# Substitutions in a nanobody designed against a DUF4440 domain-containing protein

The target was a DUF4440 domain-containing protein.

Target sequence: MNPYLQEVIDLHEQIEALFRSGEAQVEGMVERFHPDFSMITPSGVEVGLQDVAVLFAQRAGSQPGLSIELTELQALAQWPDGALIRYRETHRRPGQDATTRISTALFSLQGDQVLWRHLHETWAA

Starting nanobody sequence: QVQLVESGGGLVQPGGSLRLSCAASGFSVGDFAMTWVRQAPGKGPEWIAVISNRGVIYRTDSTKGRFTISRDNAKNTLYLQMTSLKPEDTALYYCAKIRIDEDDNFTRYRGPGTQVTVSS

Here is the predicted structure of the unmutated complex.
């Protein structure tokens, strides 16, 4: 498996567990991100790593029954120490309509560690 | 009306300790993610620690093991216990209330801050 595609999968498994039941550690998840990480949220707001840590901490255990499905994972570009990955992310919860975002993620590689460098998400139409 | 007022800063020698307080009014500190941030002169803000409304804590590596965030819901107050202080910890320290809605919109309220100066 392409290590960047695998990192997208692995982080979202942790996000799912964290939001569903609190069964992951925010500190360990934040360590997957470059210190200069930035993100454009689906509402068009630019946030940094501190904001992502707050999001993880705030949503721990808050979404019982959550499932996250990743589809259309593909590497748009890859080079020796990074990659650009595109994917779709669908959230499903009991009693709520599913939501889907389309995400483009920039990764850097430091040693053997894949780090999230930038993430841009939009709501799917 | 939301208000946050920090206190407990001051001049301290290297190796010393301080406890910062953030008194909140207009909302309950247990209902929101609360964070401590510091800003040294000429530098951008550096977050230190967050405590969620569910009690989940995260702290930055640079102060891990030396700074501890906590809250007292009965006093509606957030705390930062600081130990083993170093000159590089000199900064304005402020707390912030953070709300994130279902659409990932971030709203932040912060206080005016309290100055911490670590010098011999």
């Amino acid at each position: 498996m392409n290590p960047y595609l695998q990192e997208v999968i692995d982080l979202h498994e942790q996000i799912e567990a964290l939001f569903r039941s609190g069964e992951a550690q925010v500190e360990g998840m934040v360590e997957r991100f470059h210190p200069d990480f930035s993100m454009i949220t689906p509402s068009g707001v630019e946030v940094g790593l501190q904001d992502v840590a707050v999001l993880f901490a705030q949503r721990a255990g808050s979404q019982p029954g959550l499932s996250i499905e990743l589809t259309e994972l593909q590497a748009l570009a890859q080079w020796p120490d990074g990659a650009l990955i595109r994917y779709r992310e669908t959230h499903r919860r009991p009693g709520q309509d599913a939501t889907t975002r389309i995400s483009t993620a920039l990764f850097s590689l430091q040693g053997d560690q894949v780090l999230w460098r930038h993430l841009h998400e939009t709501w799917a139409a | 009306q939301v208000q946050l007022v920090e206190s407990g800063g001051g001049l301290v020698q290297p190796g010393g300790s301080l406890r910062l307080s953030c008194a909140a009014s207009g909302f309950s500190v247990g209902d929101f993610a609360m964070t401590w941030v510091r800003q040294a002169p000429g530098k951008g803000p550096e977050w230190i620690a967050v405590i969620s409304n569910r009690g989940v804590i995260y702290r930055t590596d640079s102060t891990k093991g030396r700074f501890t965030i906590s809250r007292d819901n009965a006093k509606n107050t957030l705390y930062l216990q600081m130990t083993s202080l170093k000159p590089e910890d000199t900064a304005l320290y402020y707390c912030a209330k953070i709300r994130i809605d279902e659409d990932d919109n971030f709203t932040r309220y912060r206080g005016p801050g309290t100055q911490v100066t670590v010098s011999s």

Nothing was measured in the laboratory; all structures and effects on binding are computational predictions.

## R108Y

Binder R108 (numbered sequentially along the chain), in CDR3, formed a salt bridge with target D51. Substituting tyrosine improved predicted binding, and the variant became the current lead. Y108 hydrogen-bonded to the same aspartate. Binder W47 and F106 gained contacts with target A53 and L55, respectively, while binder I100 lost a backbone hydrogen bond to target Q58. An aromatic hydrogen-bond donor may suit this partly nonpolar patch better than a flexible cation.

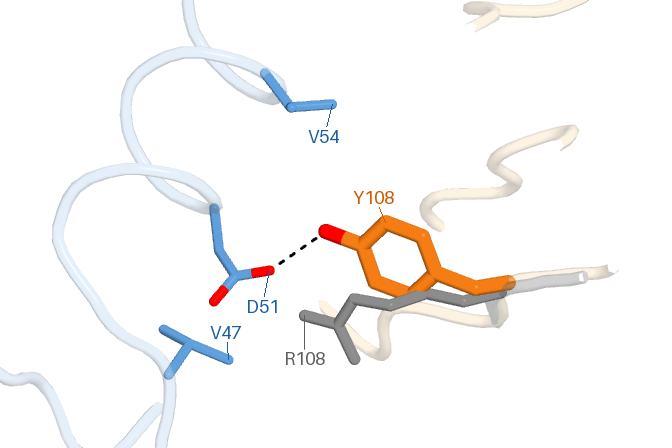
R108Y beside target V47, D51 and V54, with the old side chain gray, the new one orange and target residues blue. Each close-up shows one of several predicted models, with close polar atoms joined by dashes; the text counts only contacts that most of the models share.

## I98V

I98V shortened a CDR3 side chain that rested against target V54. The variant outperformed the current lead in silico and replaced it. Valine kept that contact, although binder W47 lost its contact with target A53. The smaller side chain may have fitted more easily, but the contacts alone did not explain the gain.

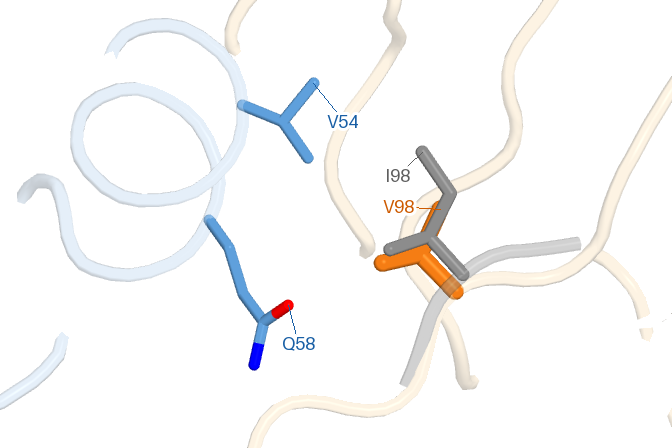
I98V with target V54 and Q58.

## V29F

Binder V29, in CDR1, made no consistent contact with the target. Phenylalanine left predicted binding essentially unchanged and was not retained. Despite some rearranged contacts elsewhere, F29 also stayed off the interface, which probably explains the tolerance.

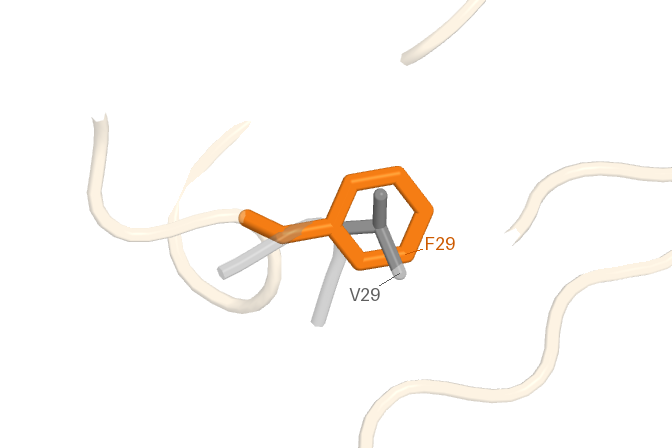
V29F, with no target residue near enough to draw.

## D103I

Isoleucine replaced binder D103, a CDR3 residue hydrogen-bonded to target W123. The variant scored below the current lead and was dropped. I103 lay against the tryptophan and made a backbone hydrogen bond to target S43, but these interactions apparently did not compensate for the lost bond.

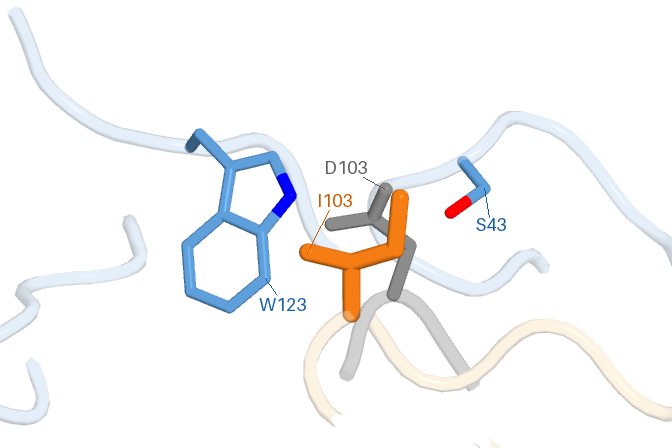
D103I with target S43 and W123.

## S52D

In CDR2, binder S52 only grazed target A57 and Q58. Aspartate here greatly reduced predicted binding and was rejected. D52 made marginal contact with target A57 and A60. Among other shifts, binder R54 and V56 lost their respective contacts with target S62 and A57. A larger, charged group without a partner probably disturbed the seating of the loop.

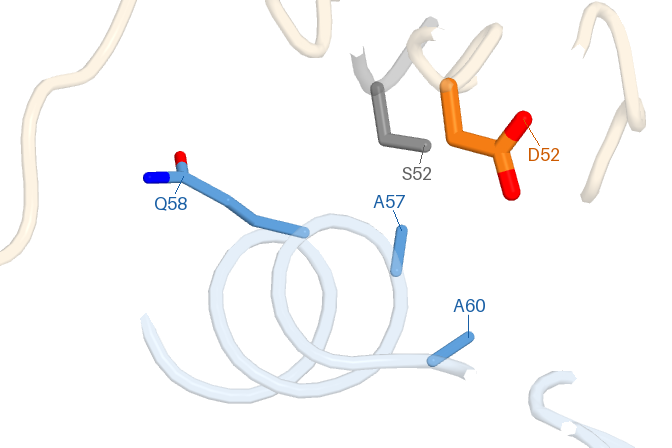
S52D with target A57, Q58 and A60.

## Y58R

Y58R exchanged a CDR2 tyrosine that covered target V26, E27, V30 and A53. It was predicted to destabilize the complex severely, so tyrosine stayed. Of that patch, arginine reached only V30 and A53, and the salt bridge between binder K64 and target E27 disappeared. The broad ring likely matched this mostly hydrophobic surface better than a narrow, charged chain.

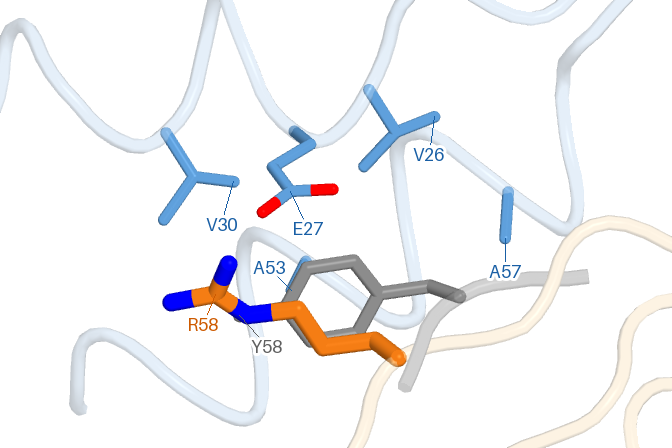
Y58R with target V26, E27, V30, A53 and A57.

## Y108R

Binder Y108, hydrogen-bonded to target D51, was returned to arginine, now alongside binder V98. The variant scored far below the current lead and was discarded. The salt bridge re-formed and binder S52 gained a hydrogen bond to the backbone of target A57, but binder V56 lost contact with target A60. Both directions of this exchange favored tyrosine, perhaps because the ion pair did not repay the cost of stripping water from arginine.

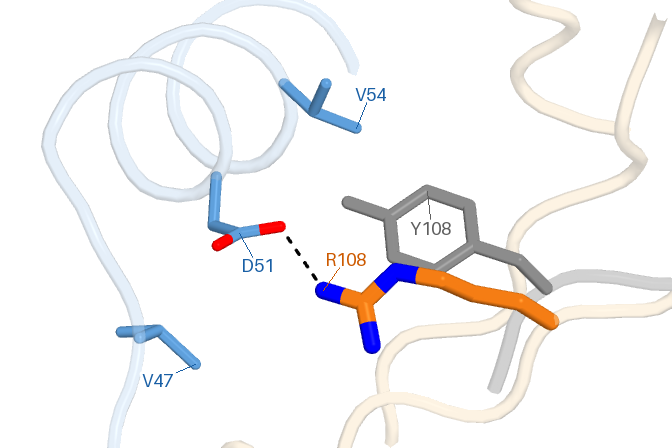
Y108R with target V47, D51 and V54.

## R54L

Binder R54, in CDR2, lay against target S62. With leucine in its place, predicted binding was reduced, and the current lead stood. L54 contacted target G61 instead. A long, polar side chain may be better suited to this target loop than a shorter hydrophobic one.

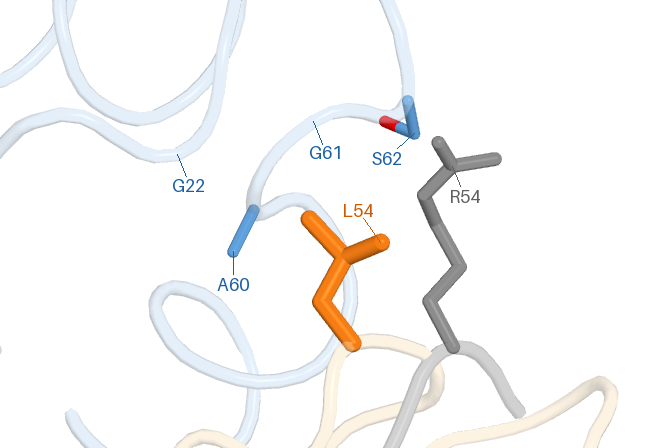
R54L with target G22, A60, G61 and S62.

## S52T

S52T added a methyl group to the CDR2 serine that skimmed target A57 and Q58. The variant underperformed the current lead in silico and was set aside. Threonine made fuller contact with both residues, so closer contact was not in itself a benefit. Together with S52D, this suggested little spare room at the position.

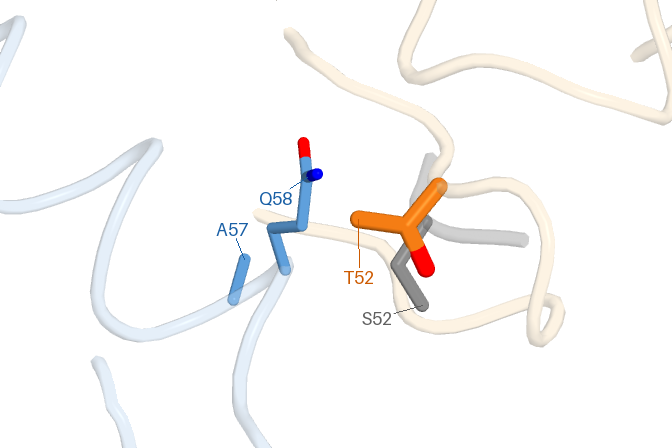
S52T with target A57 and Q58.

## S52H

The same serine, in light contact with target A57 and Q58, was changed to histidine. Predicted binding was sharply reduced, and serine was kept. H52 pressed against target A57, and the nanobody shifted its pose, reaching the backbone of target G22 through R54 while losing that residue's contact with target S62. Binder W47 also lost its backbone hydrogen bond to target Q50. The ring was probably too bulky for the earlier arrangement.

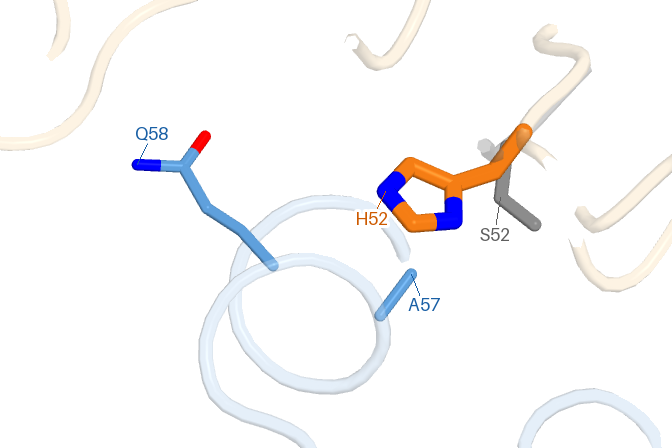
S52H with target A57 and Q58, the old binder superimposed on the new pose.

## I100D

Binder I100, in CDR3, nestled against target V54, L55 and Q58. The aspartate variant scored far below the current lead and was not pursued. It could not be placed reliably on the target, so its contacts were unknown. A charge was presumably a poor replacement for a hydrocarbon facing valine and leucine.

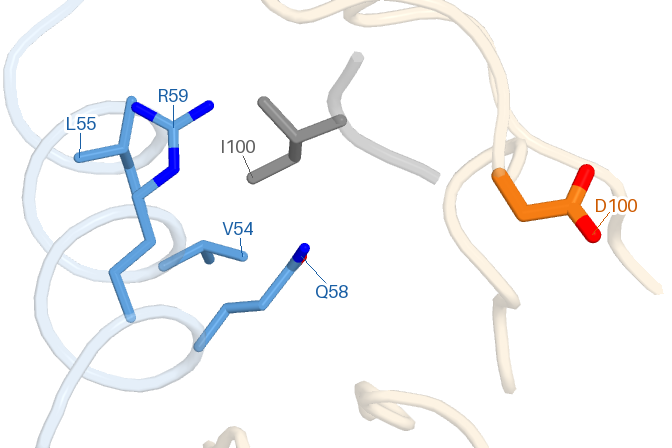
I100D superimposed on the earlier design's pose, with target V54, L55, Q58 and R59.

## I100W

Tryptophan replaced the same isoleucine against target V54, L55 and Q58. This substitution was predicted to destabilize the complex strongly and was rejected. W100 spread to target T41, V47 and D51 and formed backbone-mediated hydrogen bonds with target D51 and Q58. However, binder D104 and F106 lost their respective contacts with target T41 and L55, and binder Y108 lost its hydrogen bond to target D51. The indole seemed to gain its contacts by crowding out its neighbors.

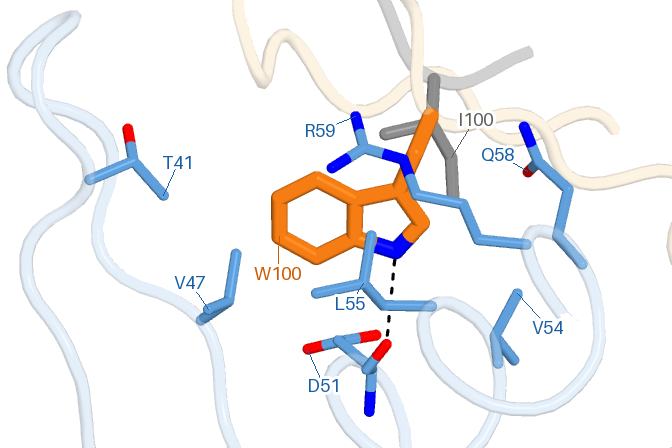
I100W with target T41, V47, D51, V54, L55, Q58 and R59.

## D103Y

D103Y placed an aromatic ring where the binder's aspartate hydrogen-bonded to target W123. Predicted binding was reduced, and aspartate remained. Like isoleucine, tyrosine leaned on the tryptophan and made a backbone hydrogen bond to target S43. Both variants lacked the original bond, suggesting that it was worth more than nonpolar contact.

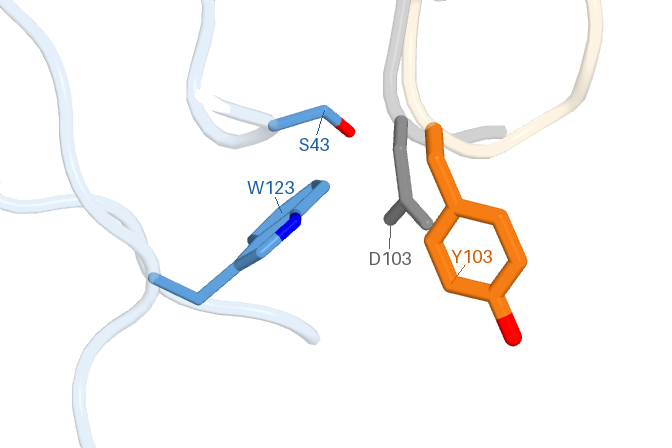
D103Y with target S43 and W123.

## V98Y

Binder V98, which touched target V54, was enlarged to tyrosine. The variant underperformed the current lead by a wide margin in silico and was dropped. Y98 kept that contact and hydrogen-bonded to target D51, while binder Y108 lost its own bond to that residue. The order of valine, then isoleucine, then tyrosine was consistent with a confined space.

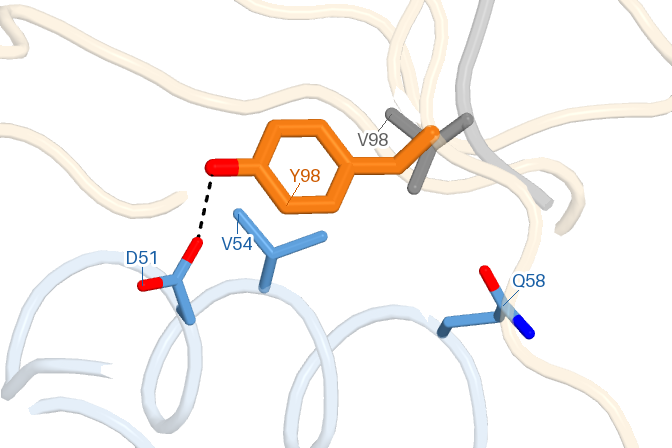
V98Y with target D51, V54 and Q58.

## N53D

In CDR2, binder N53 made only glancing contact with target Q58. The aspartate variant scored about level with the current lead, which was kept. D53 remained just as peripheral, probably leaving its charge in water.

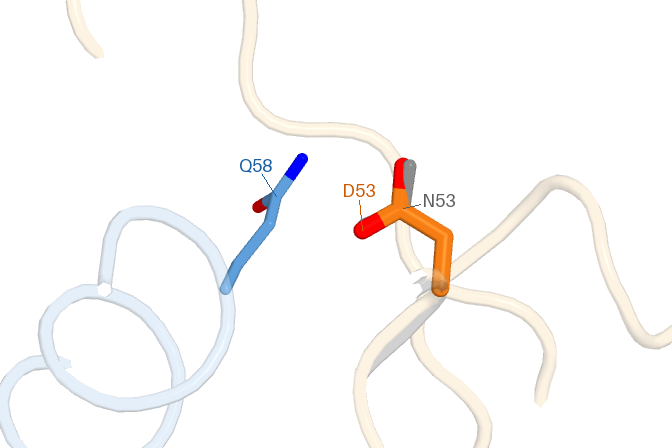
N53D with target Q58.

## I100Q

I100Q put a neutral, polar side chain where isoleucine met target V54, L55 and Q58. Predicted binding was greatly reduced, and the variant was discarded. As with aspartate, no dependable binding geometry emerged. This pointed to the loss of a well-fitting hydrophobic group, rather than charge alone, as the likely cause.

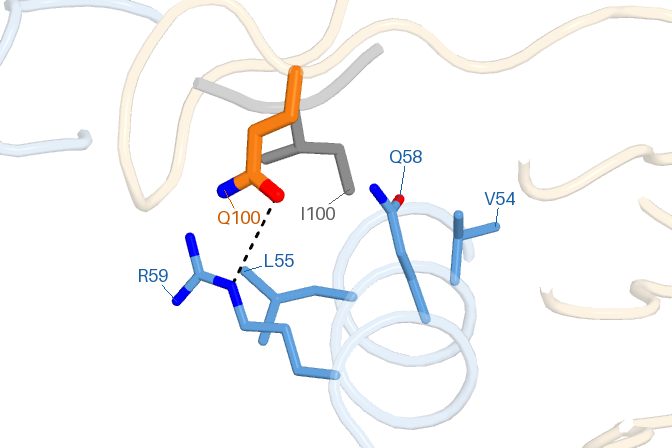
I100Q superimposed on the earlier design's pose, with target V54, L55, Q58 and R59.

## F106P

Proline replaced binder F106, a CDR3 residue lying across target V47, D51 and L55. The substitution was predicted to stabilize the complex, and the variant became the current lead. P106 kept the first two contacts, and its neighbors adjusted. Binder D104 moved from target T41 to L55, binder N105 gained a hydrogen bond to target T41, and binder D103 met target S43. Proline restricts the backbone and may have favored a loop shape that matched this surface.

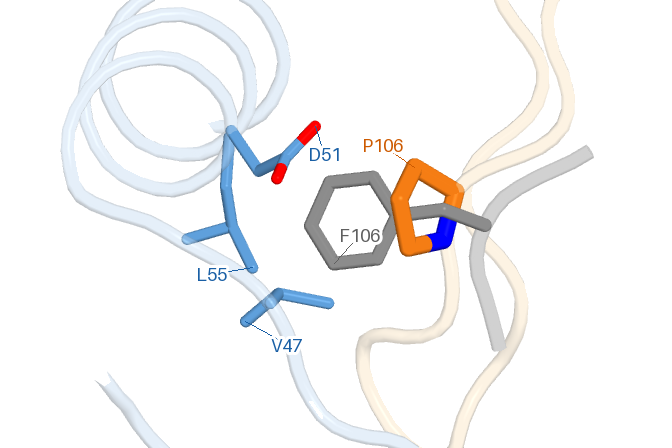
F106P with target V47, D51 and L55.

## E102D

E102D shortened a CDR3 side chain at the fringe of target R101 and W123. Predicted binding was effectively unchanged, and the substitution was not carried forward. D102 kept the same charge and the same faint contacts, suggesting that length mattered little here.

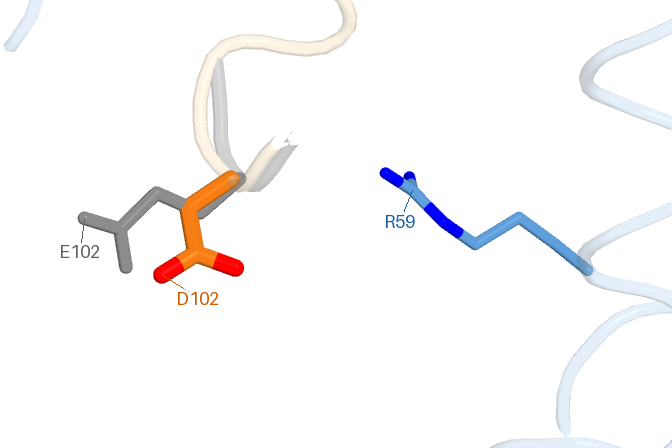
E102D with target R59.

## R108Y/I98V/F106P

The best design overall combined R108Y/I98V/F106P, all in CDR3. It scored far above the starting nanobody, and its interface was predicted with confidence.

Final sequence: QVQLVESGGGLVQPGGSLRLSCAASGFSVGDFAMTWVRQAPGKGPEWIAVISNRGVIYRTDSTKGRFTISRDNAKNTLYLQMTSLKPEDTALYYCAKVRIDEDDNPTYYRGPGTQVTVSS

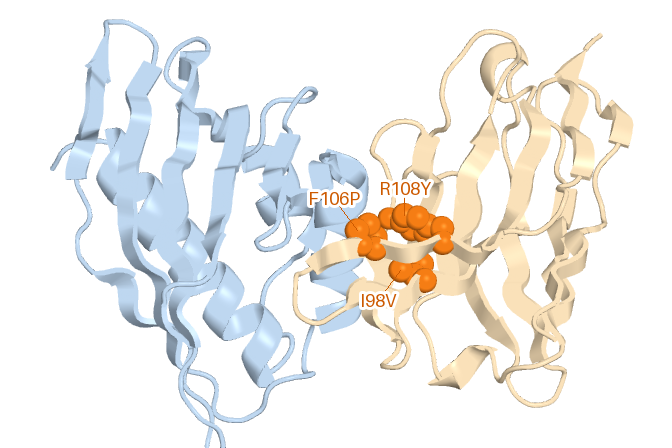
The whole final complex, with the target pale blue, the binder pale orange and the side chains changed by R108Y/I98V/F106P as orange spheres.

## What the predictions favor against this target

The predictions favored a close, uncrowded fit along the target helix from Q50 to R59. In CDR3, this meant compact hydrophobic side chains facing target V54 and L55, namely binder V98 and I100. Beside target D51, tyrosine at binder position 108 was preferred to arginine despite the latter's salt bridge, and proline was preferred to phenylalanine at 106. Binder position 103 did best with aspartate, hydrogen-bonded to target W123.

In CDR2, the favored residues were a small serine at 52, an arginine at 54 reaching target G61 and S62, and an aromatic tyrosine at 58 over target V26, V30 and A53. The final model also had salt bridges from binder D104 to target R59 and R101, and from binder R59 and K64 to target E27. Binder W47 hydrogen-bonded to target Q50, and binder N105 to target T41 and S43. These additional binder positions were never varied, so their importance remained untested. Binder positions 29, 53 and 102 each tolerated the one substitution tried.

The predictions argued against polar side chains at binder position 100, anything larger than serine at 52, arginine at 58 or 108, and hydrophobic replacements at 54 or 103. They also disfavored large aromatics at 98 and 100, which made new contacts at the expense of existing ones.